Engineer: How does a small helical binder hold a surface where aromatic and aliphatic patches are interspersed with charged and polar side chains? That is the problem posed by the putative N-acetyltransferase YycN from Ferrimicrobium.

The target sequence is: MATMTFLEFDQQARESWLLTMQASYVRELLSVGISQVEADANAAASYSRTFPDGVPAPGQLAGWAISGHERVGELWVGPNGPDHRVWWVWWVQTYEPYRGKGYGRQLMELCDRLAKENSATALGLQVFANNPIARSLYNSVGYKEMTIVMQKDLN

The starting 68-residue minibinder is: MNIDEEAEEILNRVLQLPEEEQIKTFYDELKKLKKKYEERGEKVIFEFLFSRYIFQLFRPGKDAEENL

Backbone model:
Amino acid sequence: MATMTFLEFDQQARESWLLTMQASYVRELLSVGISQVEADANAAASYSRTFPDGVPAPGQLAGWAISGHERVGELWVGPNGPDHRVWWVWWVQTYEPYRGKGYGRQLMELCDRLAKENSATALGLQVFANNPIARSLYNSVGYKEMTIVMQKDLN
Amino acid sequence: MNIDEEAEEILNRVLQLPEEEQIKTFYDELKKLKKKYEERGEKVIFEFLFSRYIFQLFRPGKDAEENL
């Protein structure tokens, strides 16, 4: 089985990816009633902090996951705050043609390797409870659930 | 206790809420925190404070069942 490797986005790919990520960020804030002006300002601040002038801040790694000679997905990992030993998985995606074929696990293992190679001692992420495929995968690669929120409809 | 420590306490409480309430509640609580610290004479730029924590409320592959 080919070892999955990481290929960091070049400048053009990163610029295109950042536009997509910022658009998704804005849509999320709009969906909960935050104004367009404030959603835009917060997106600009958030991505300027992590990718100042479109360039990764120290420790932020965003790029393709490569299996053999194919780009099978993308990821973004990096420090969560000033303690550069605590990292977070900010984004993972297996591209549609490659889903359901075991690449998701390899993507998560690649995130682990990248974090460890950069001296991280902890790697965290967040996942919704209604995503049992992702939760099962994350548990199988060693993540522990920290907090569980439960809700019951009374209707 | 400083503003970042209070923001982290707010984040930890917000993470215990139903997922659909987390972003808006965090936003509203940080607006209150900004006001509190500005009344003490500190300058707080909301967008910078919010940006330090908001990505923890966004999940990797928000539609991750299709992404894995």

Analyst: It has to cover nonpolar surface without stranding polar groups. All structures and changes in binding here come from a prediction model's assessment of the interface, not from laboratory measurement.

Engineer: What happens with A64->T/E66->W, in the binder's C-terminal loop?

Analyst: The pair is predicted to impair binding. A64 only grazes the target's N131, and E66 its T94 and R99. The mutant cannot be placed reliably, so contacts offer no explanation, and the starting design stays.

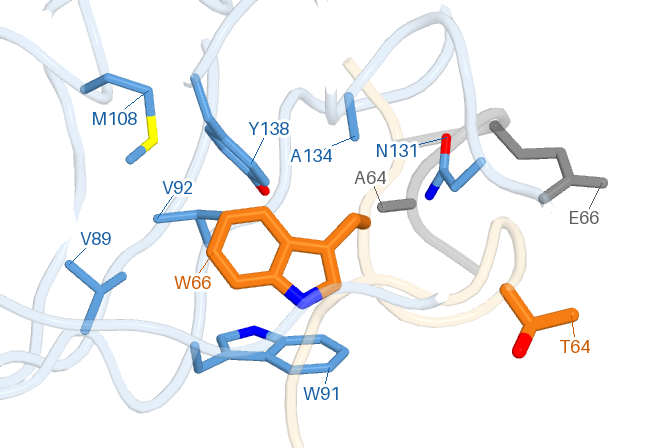
A64->T/E66->W laid onto the earlier pose near the target's W91, N131 and Y138, with old side chains gray, new ones orange and target residues blue. In every panel, a dashed line is a polar contact in that particular model; the text follows the consensus of the predictions, so the two can differ.

Engineer: And Q16->M/E21->K/E47->D/F58->Y, spread over the three helices and the loop?

Analyst: Predicted affinity rises, and all four carry forward. Y58 keeps phenylalanine's contacts with the target's Y25 and E28, leaves L29, and hydrogen-bonds to the Y25 backbone. The shorter D47 turns a contact with the target's N42 into a hydrogen bond. Position 16 stays peripheral, and 21 lies off the interface. The new bonds plausibly help, but the pose shifts and other bonds disappear, so no single substitution earns the credit.

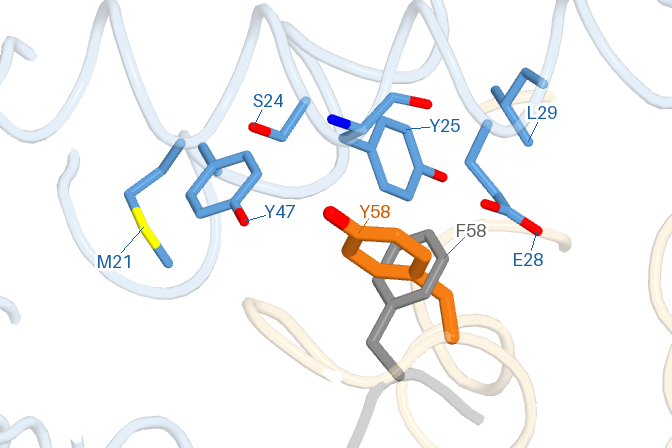
F58->Y among the target's S24, Y25, E28 and L29.

Engineer: What about D47->N/G61->D?

Analyst: This mutant is far inferior to the running best by the score, with no dependable pose. It neutralizes the aspartate bonded to the target's N42 and puts a charge on a loop glycine beside the target's W91. Either could be costly, as could losing glycine's backbone freedom.

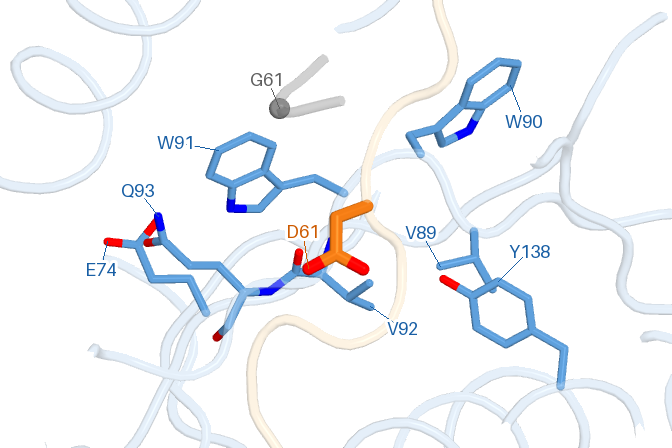
G61->D laid onto the earlier pose, near the target's V89, W90 and W91.

Engineer: How does R52->W/F55->V fare in the third helix?

Analyst: Predicted affinity falls sharply, and the model finds no convincing placement. R52 sits near the target's like-charged R49, while F55 lies against its Y25, S46, Y47 and W90. Valine probably cannot fill that aromatic site, though the new tryptophan may also interfere.

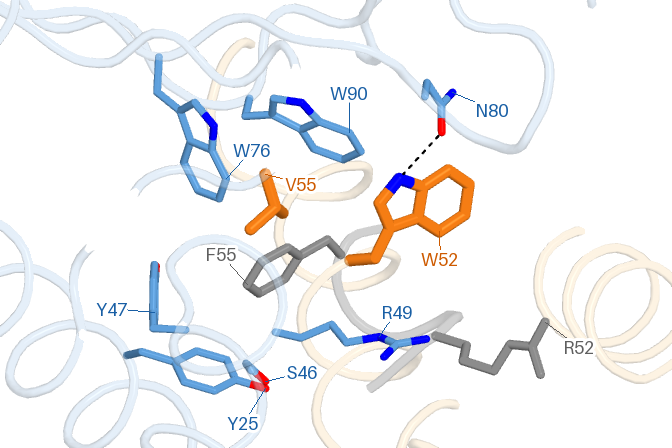
R52->W/F55->V near the target's Y25, Y47, R49 and W90.

Engineer: And E19->I/R59->L?

Analyst: These are predicted to impair binding severely, leaving the pose unresolved. E19 rests on the target's F128, and R59 hydrogen-bonds to both the backbone and side chain of its Q126. Leucine's side chain cannot make such bonds, a plausible cause that is not separated from the change at 19.

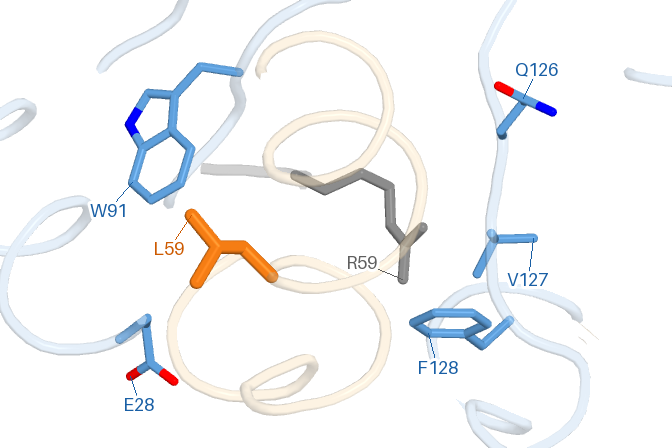
R59->L beside the target's Q126, V127 and F128.

Engineer: What does Y27->W do in the second helix?

Analyst: It is predicted to improve binding and joins the running best. Tyrosine touches the target's I34 and hydrogen-bonds to E38. Tryptophan gives up that bond but spreads across I34, E38 and N42, suggesting that broad coverage is worth more here than the hydroxyl.

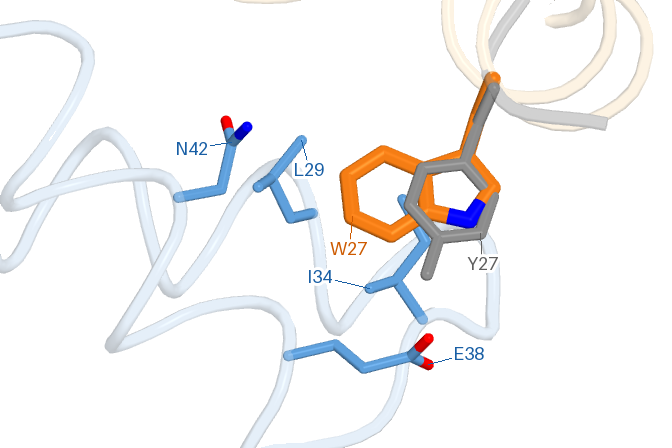
Y27->W with the target's L29, I34, E38 and N42.

Engineer: How about Y58->F/E65->L/N67->Y/L68->P, all in the loop?

Analyst: By the score, this is far inferior. F58 loses the bond to the target's Y25 backbone, and L65 settles against its A134. Y67 abandons the target's R99, while P68 forfeits leucine's contacts with V92, Q93, L137 and Y138. Several losses could contribute, and none is carried forward.

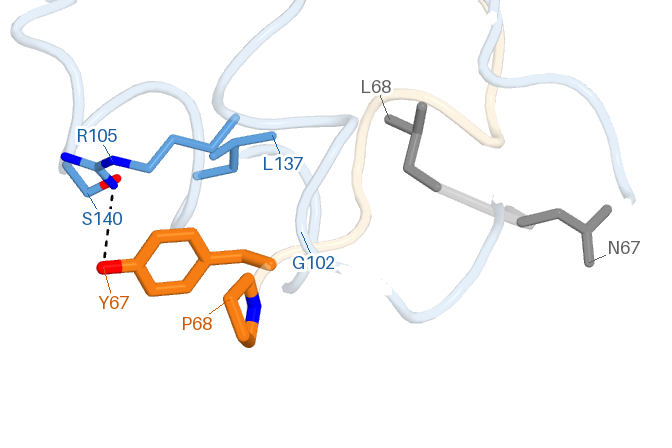
N67->Y/L68->P, with the old binder laid onto the new pose, near the target's G102, R105 and L137.

Engineer: And M16->R/D47->E?

Analyst: Predicted affinity falls. Both residues at 16 merely brush the target's V149. The longer E47 touches its A41 and N42 but loses the hydrogen bond to N42. Aspartate's reach may suit that bond better, although arginine could also be responsible.

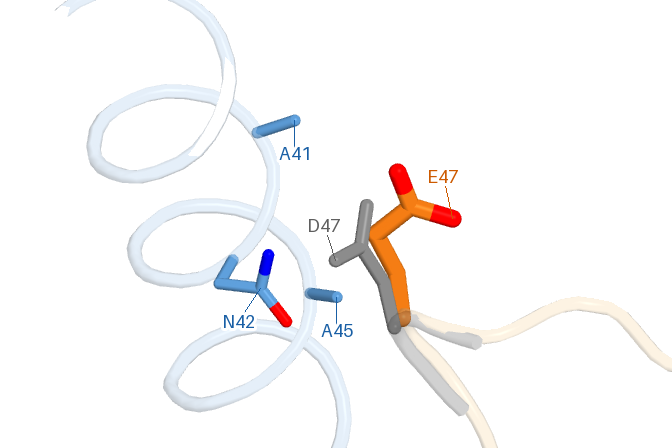
D47->E beside the target's A41, N42 and A45.

Engineer: What comes of R52->L/L68->F?

Analyst: Predicted binding is essentially unchanged, so neither is adopted. L52 removes the like-charge pairing with the target's R49, along with most of that contact. F68 reaches further nonpolar surface, including the target's M108 and A134, but the binder's A64 and N67 lose contacts. Gains and losses may cancel.

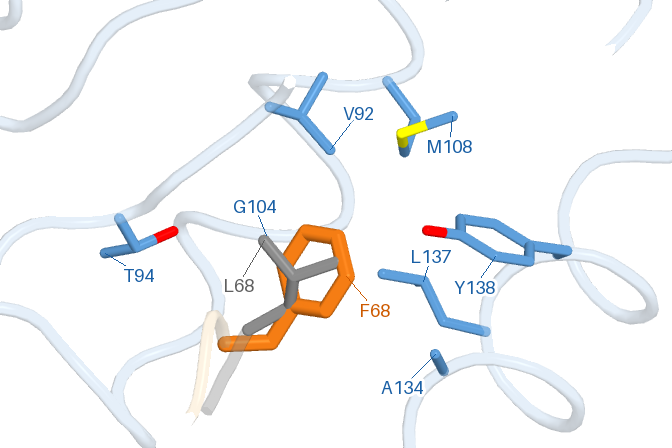
L68->F among the target's V92, M108, A134, L137 and Y138.

Engineer: And Y58->R?

Analyst: Predicted affinity drops steeply. Arginine forms a salt bridge with the target's E28 and a hydrogen bond to its Y47, but loses the bond to the Y25 backbone. The pose shifts, and the binder's R59 releases the target's Q126 backbone. The new bonds apparently cannot replace tyrosine's fit.

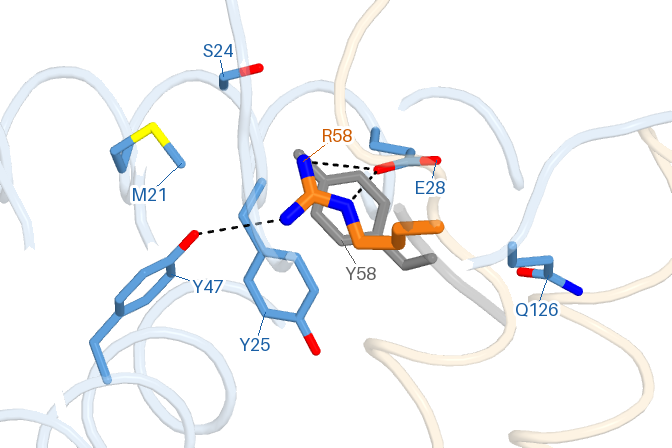
Y58->R near the target's Y25, E28, Y47 and Q126.

Engineer: What about M16->N, in the first helix?

Analyst: It is inferior by the score. Both side chains only skim the target's V149, so contacts do not explain why. Methionine may support the helix better or prefer that nonpolar neighbor.

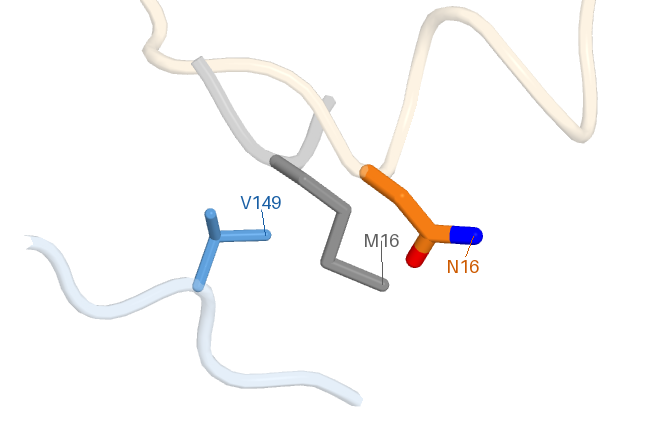
M16->N near the target's V149.

Engineer: How does F50->I/E66->D do?

Analyst: It is predicted to impair binding greatly. F50 lies against the target's N42, which isoleucine scarcely reaches, and the binder's D47 loses its bond to that residue. D66 drops already faint contacts with the target's N131 and I133. The ring may help organize the N42 patch, but it is not tested alone.

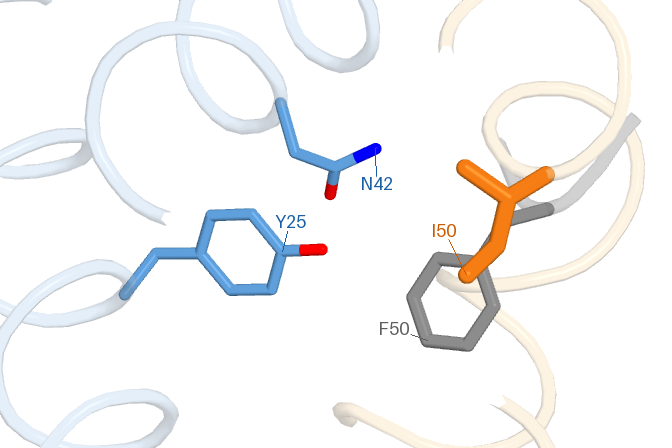
F50->I beside the target's Y25 and N42.

Engineer: And K62->E, in the loop?

Analyst: Predicted affinity falls a long way. Lysine lies on the target's F128, whereas glutamate finds no lasting partner. The pose moves, and the binder's Q56 and R59 lose their bonds to the target's Q126. Repulsion from the target's nearby E28 is a reasonable inference.

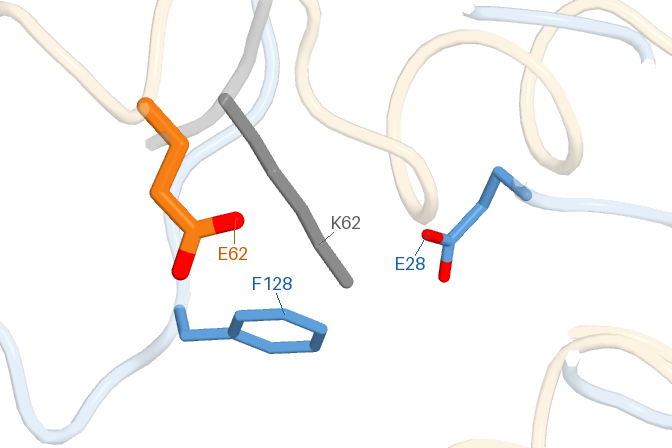
K62->E with the target's E28 and F128.

Engineer: What happens with Y58->F/E65->L as a pair?

Analyst: The mutant is far inferior by the score. F58 touches the target's Y25 but loses the backbone bond and the E28 contact. L65 trades several glancing contacts for one with the target's V92, while the binder's L68 leaves Q93 and Y138. So this pair is costly even without changes at 67 and 68, though either member could be the cause.

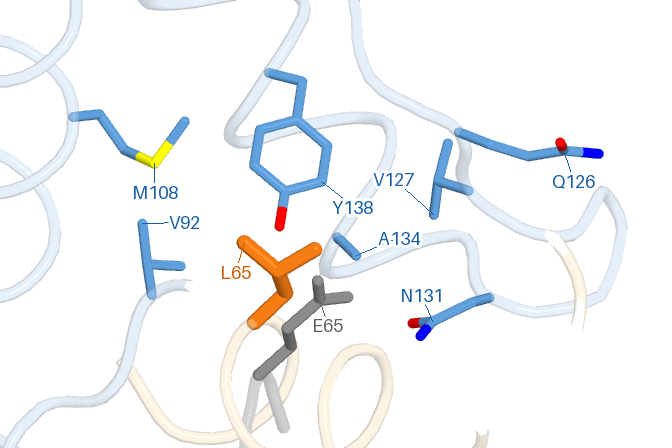
E65->L among the target's V92, Q126, A134 and Y138.

Engineer: And F48->D/E65->K?

Analyst: Together they are predicted to improve binding, and both enter the running best. Position 48 remains at the fringe of the target's R49, and K65 just brushes its Q93. The visible gains lie elsewhere: the binder's Y58 bonds to the target's S24, K62 meets E28, and N67 pairs backbones with T94. The loop may settle better, but the substituted residues' own contacts explain little.

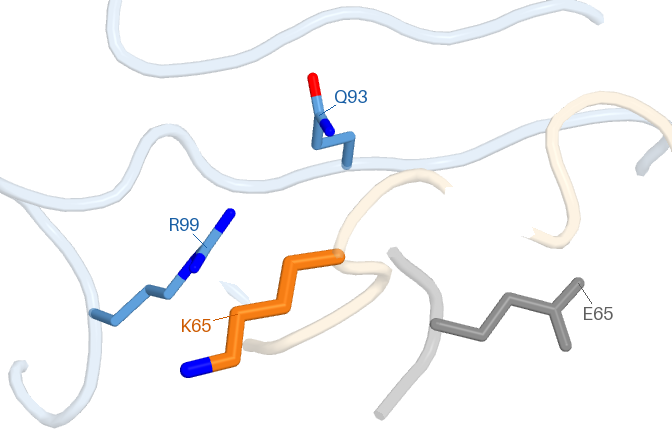
E65->K, with the old binder laid onto the new pose, near the target's Q93 and R99.

Engineer: What about S51->N/F55->M?

Analyst: Predicted affinity declines. N51 adds hydrogen bonds to the target's N42, but M55 leaves its S46 and Y47 for W90, and the binder's Y58 loses the S24 bond. The added bonds seemingly fail to offset those losses.

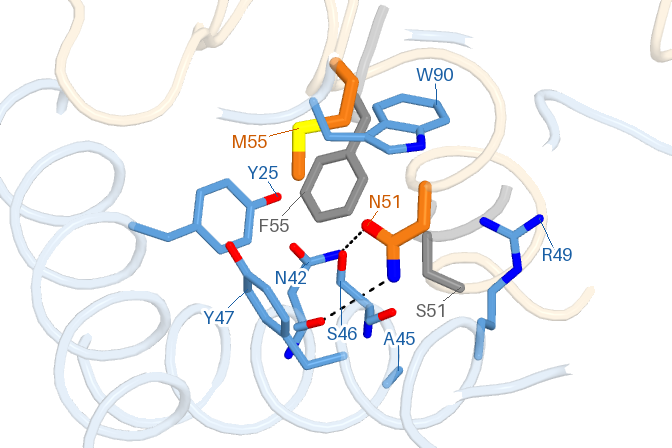
S51->N/F55->M near the target's N42, S46, Y47 and W90.

Engineer: And P60->V?

Analyst: It is predicted to impair binding. Proline sits against the target's W76, while valine contacts W91 instead. The binder's Y58 again loses its bond to the target's S24, so proline's rigidity may help position this loop.

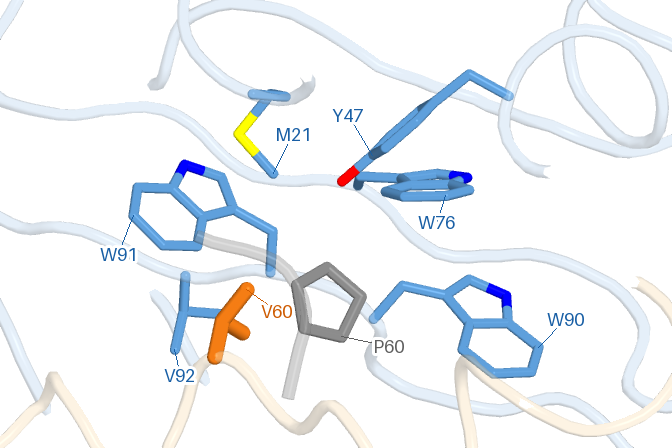
P60->V with the target's W76, W90 and W91.

Engineer: How does K24->R fare in the second helix?

Analyst: The score is about level, and lysine stays. Arginine keeps the contact with the target's V32 and adds hydrogen bonds to the V32 and G33 backbone. At this edge, such bonds may do little more than replace those with water.

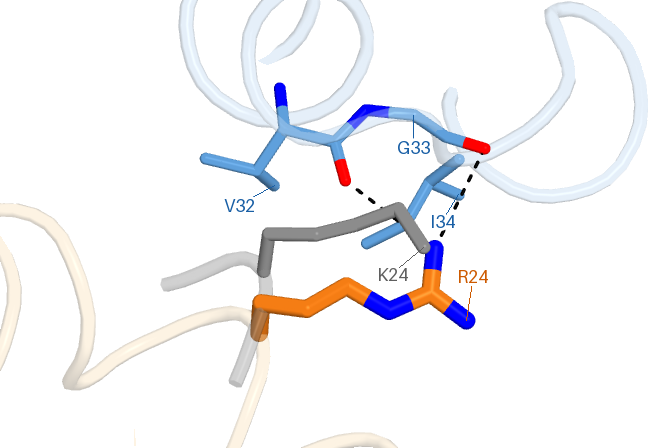
K24->R beside the target's V32, G33 and I34.

Engineer: And S51->W/K62->Q?

Analyst: This mutant is inferior by the score. W51 reaches the target's Y25, S46, Y47 and T50, but the pose shifts, and the binder's F50 and F55 lose contacts. Q62 exchanges a salt bridge with the target's E28 for a bond to its V89 backbone. Crowding, the lost charge or both could be responsible.

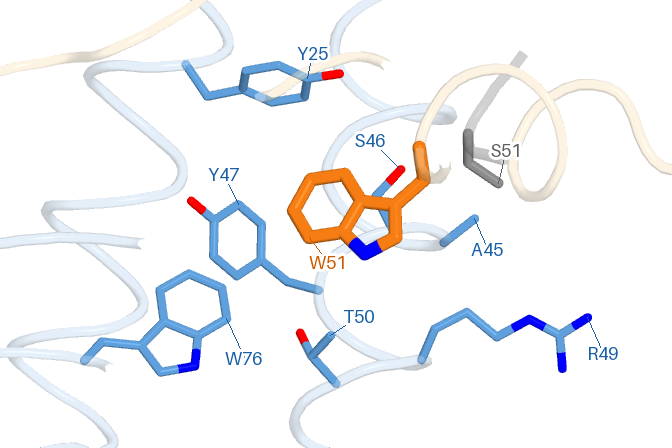
S51->W among the target's Y25, S46, Y47 and T50.

Engineer: Which design comes out best overall?

Analyst: The one carrying Q16->M/E21->K/Y27->W/E47->D/F48->D/F58->Y/E65->K. It is far superior to the start by the score, with a confidently predicted interface.

Its sequence is: MNIDEEAEEILNRVLMLPEEKQIKTFWDELKKLKKKYEERGEKVIFDDLFSRYIFQLYRPGKDAKENL

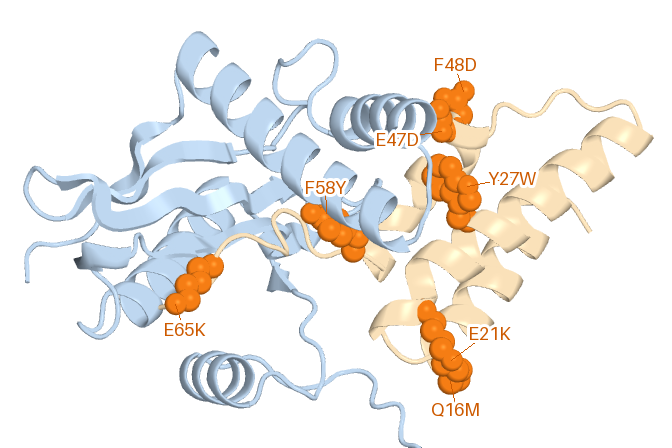
The whole final complex, with the target pale blue, the binder pale orange and side chains that differ from the start as orange spheres.

Engineer: What does this target want from a binder?

Analyst: The predictions favor aromatic coverage secured by well-placed polar groups. Single substitutions support tryptophan at binder position 27, over the target's I34, E38 and N42, and tyrosine at 58, against its Y25 and E28. They also favor proline at 60 beside the target's W76, lysine at 62 near its E28, and methionine over asparagine at 16.

Combined substitutions suggest, less firmly, keeping the binder's D47 and F50 at the target's N42, a small residue at 51, F55 against the target's S46 and Y47, and R59 bonded to its Q126. A sizable nonpolar residue appears to suit position 68, and D48 with K65 is favored as a pair.

The predictions argue against an acid at 62, arginine at 58, and phenylalanine at 58 together with leucine at 65. Extra bonds or bulk are not enough: in these models they often come at the expense of the neighbors' fit.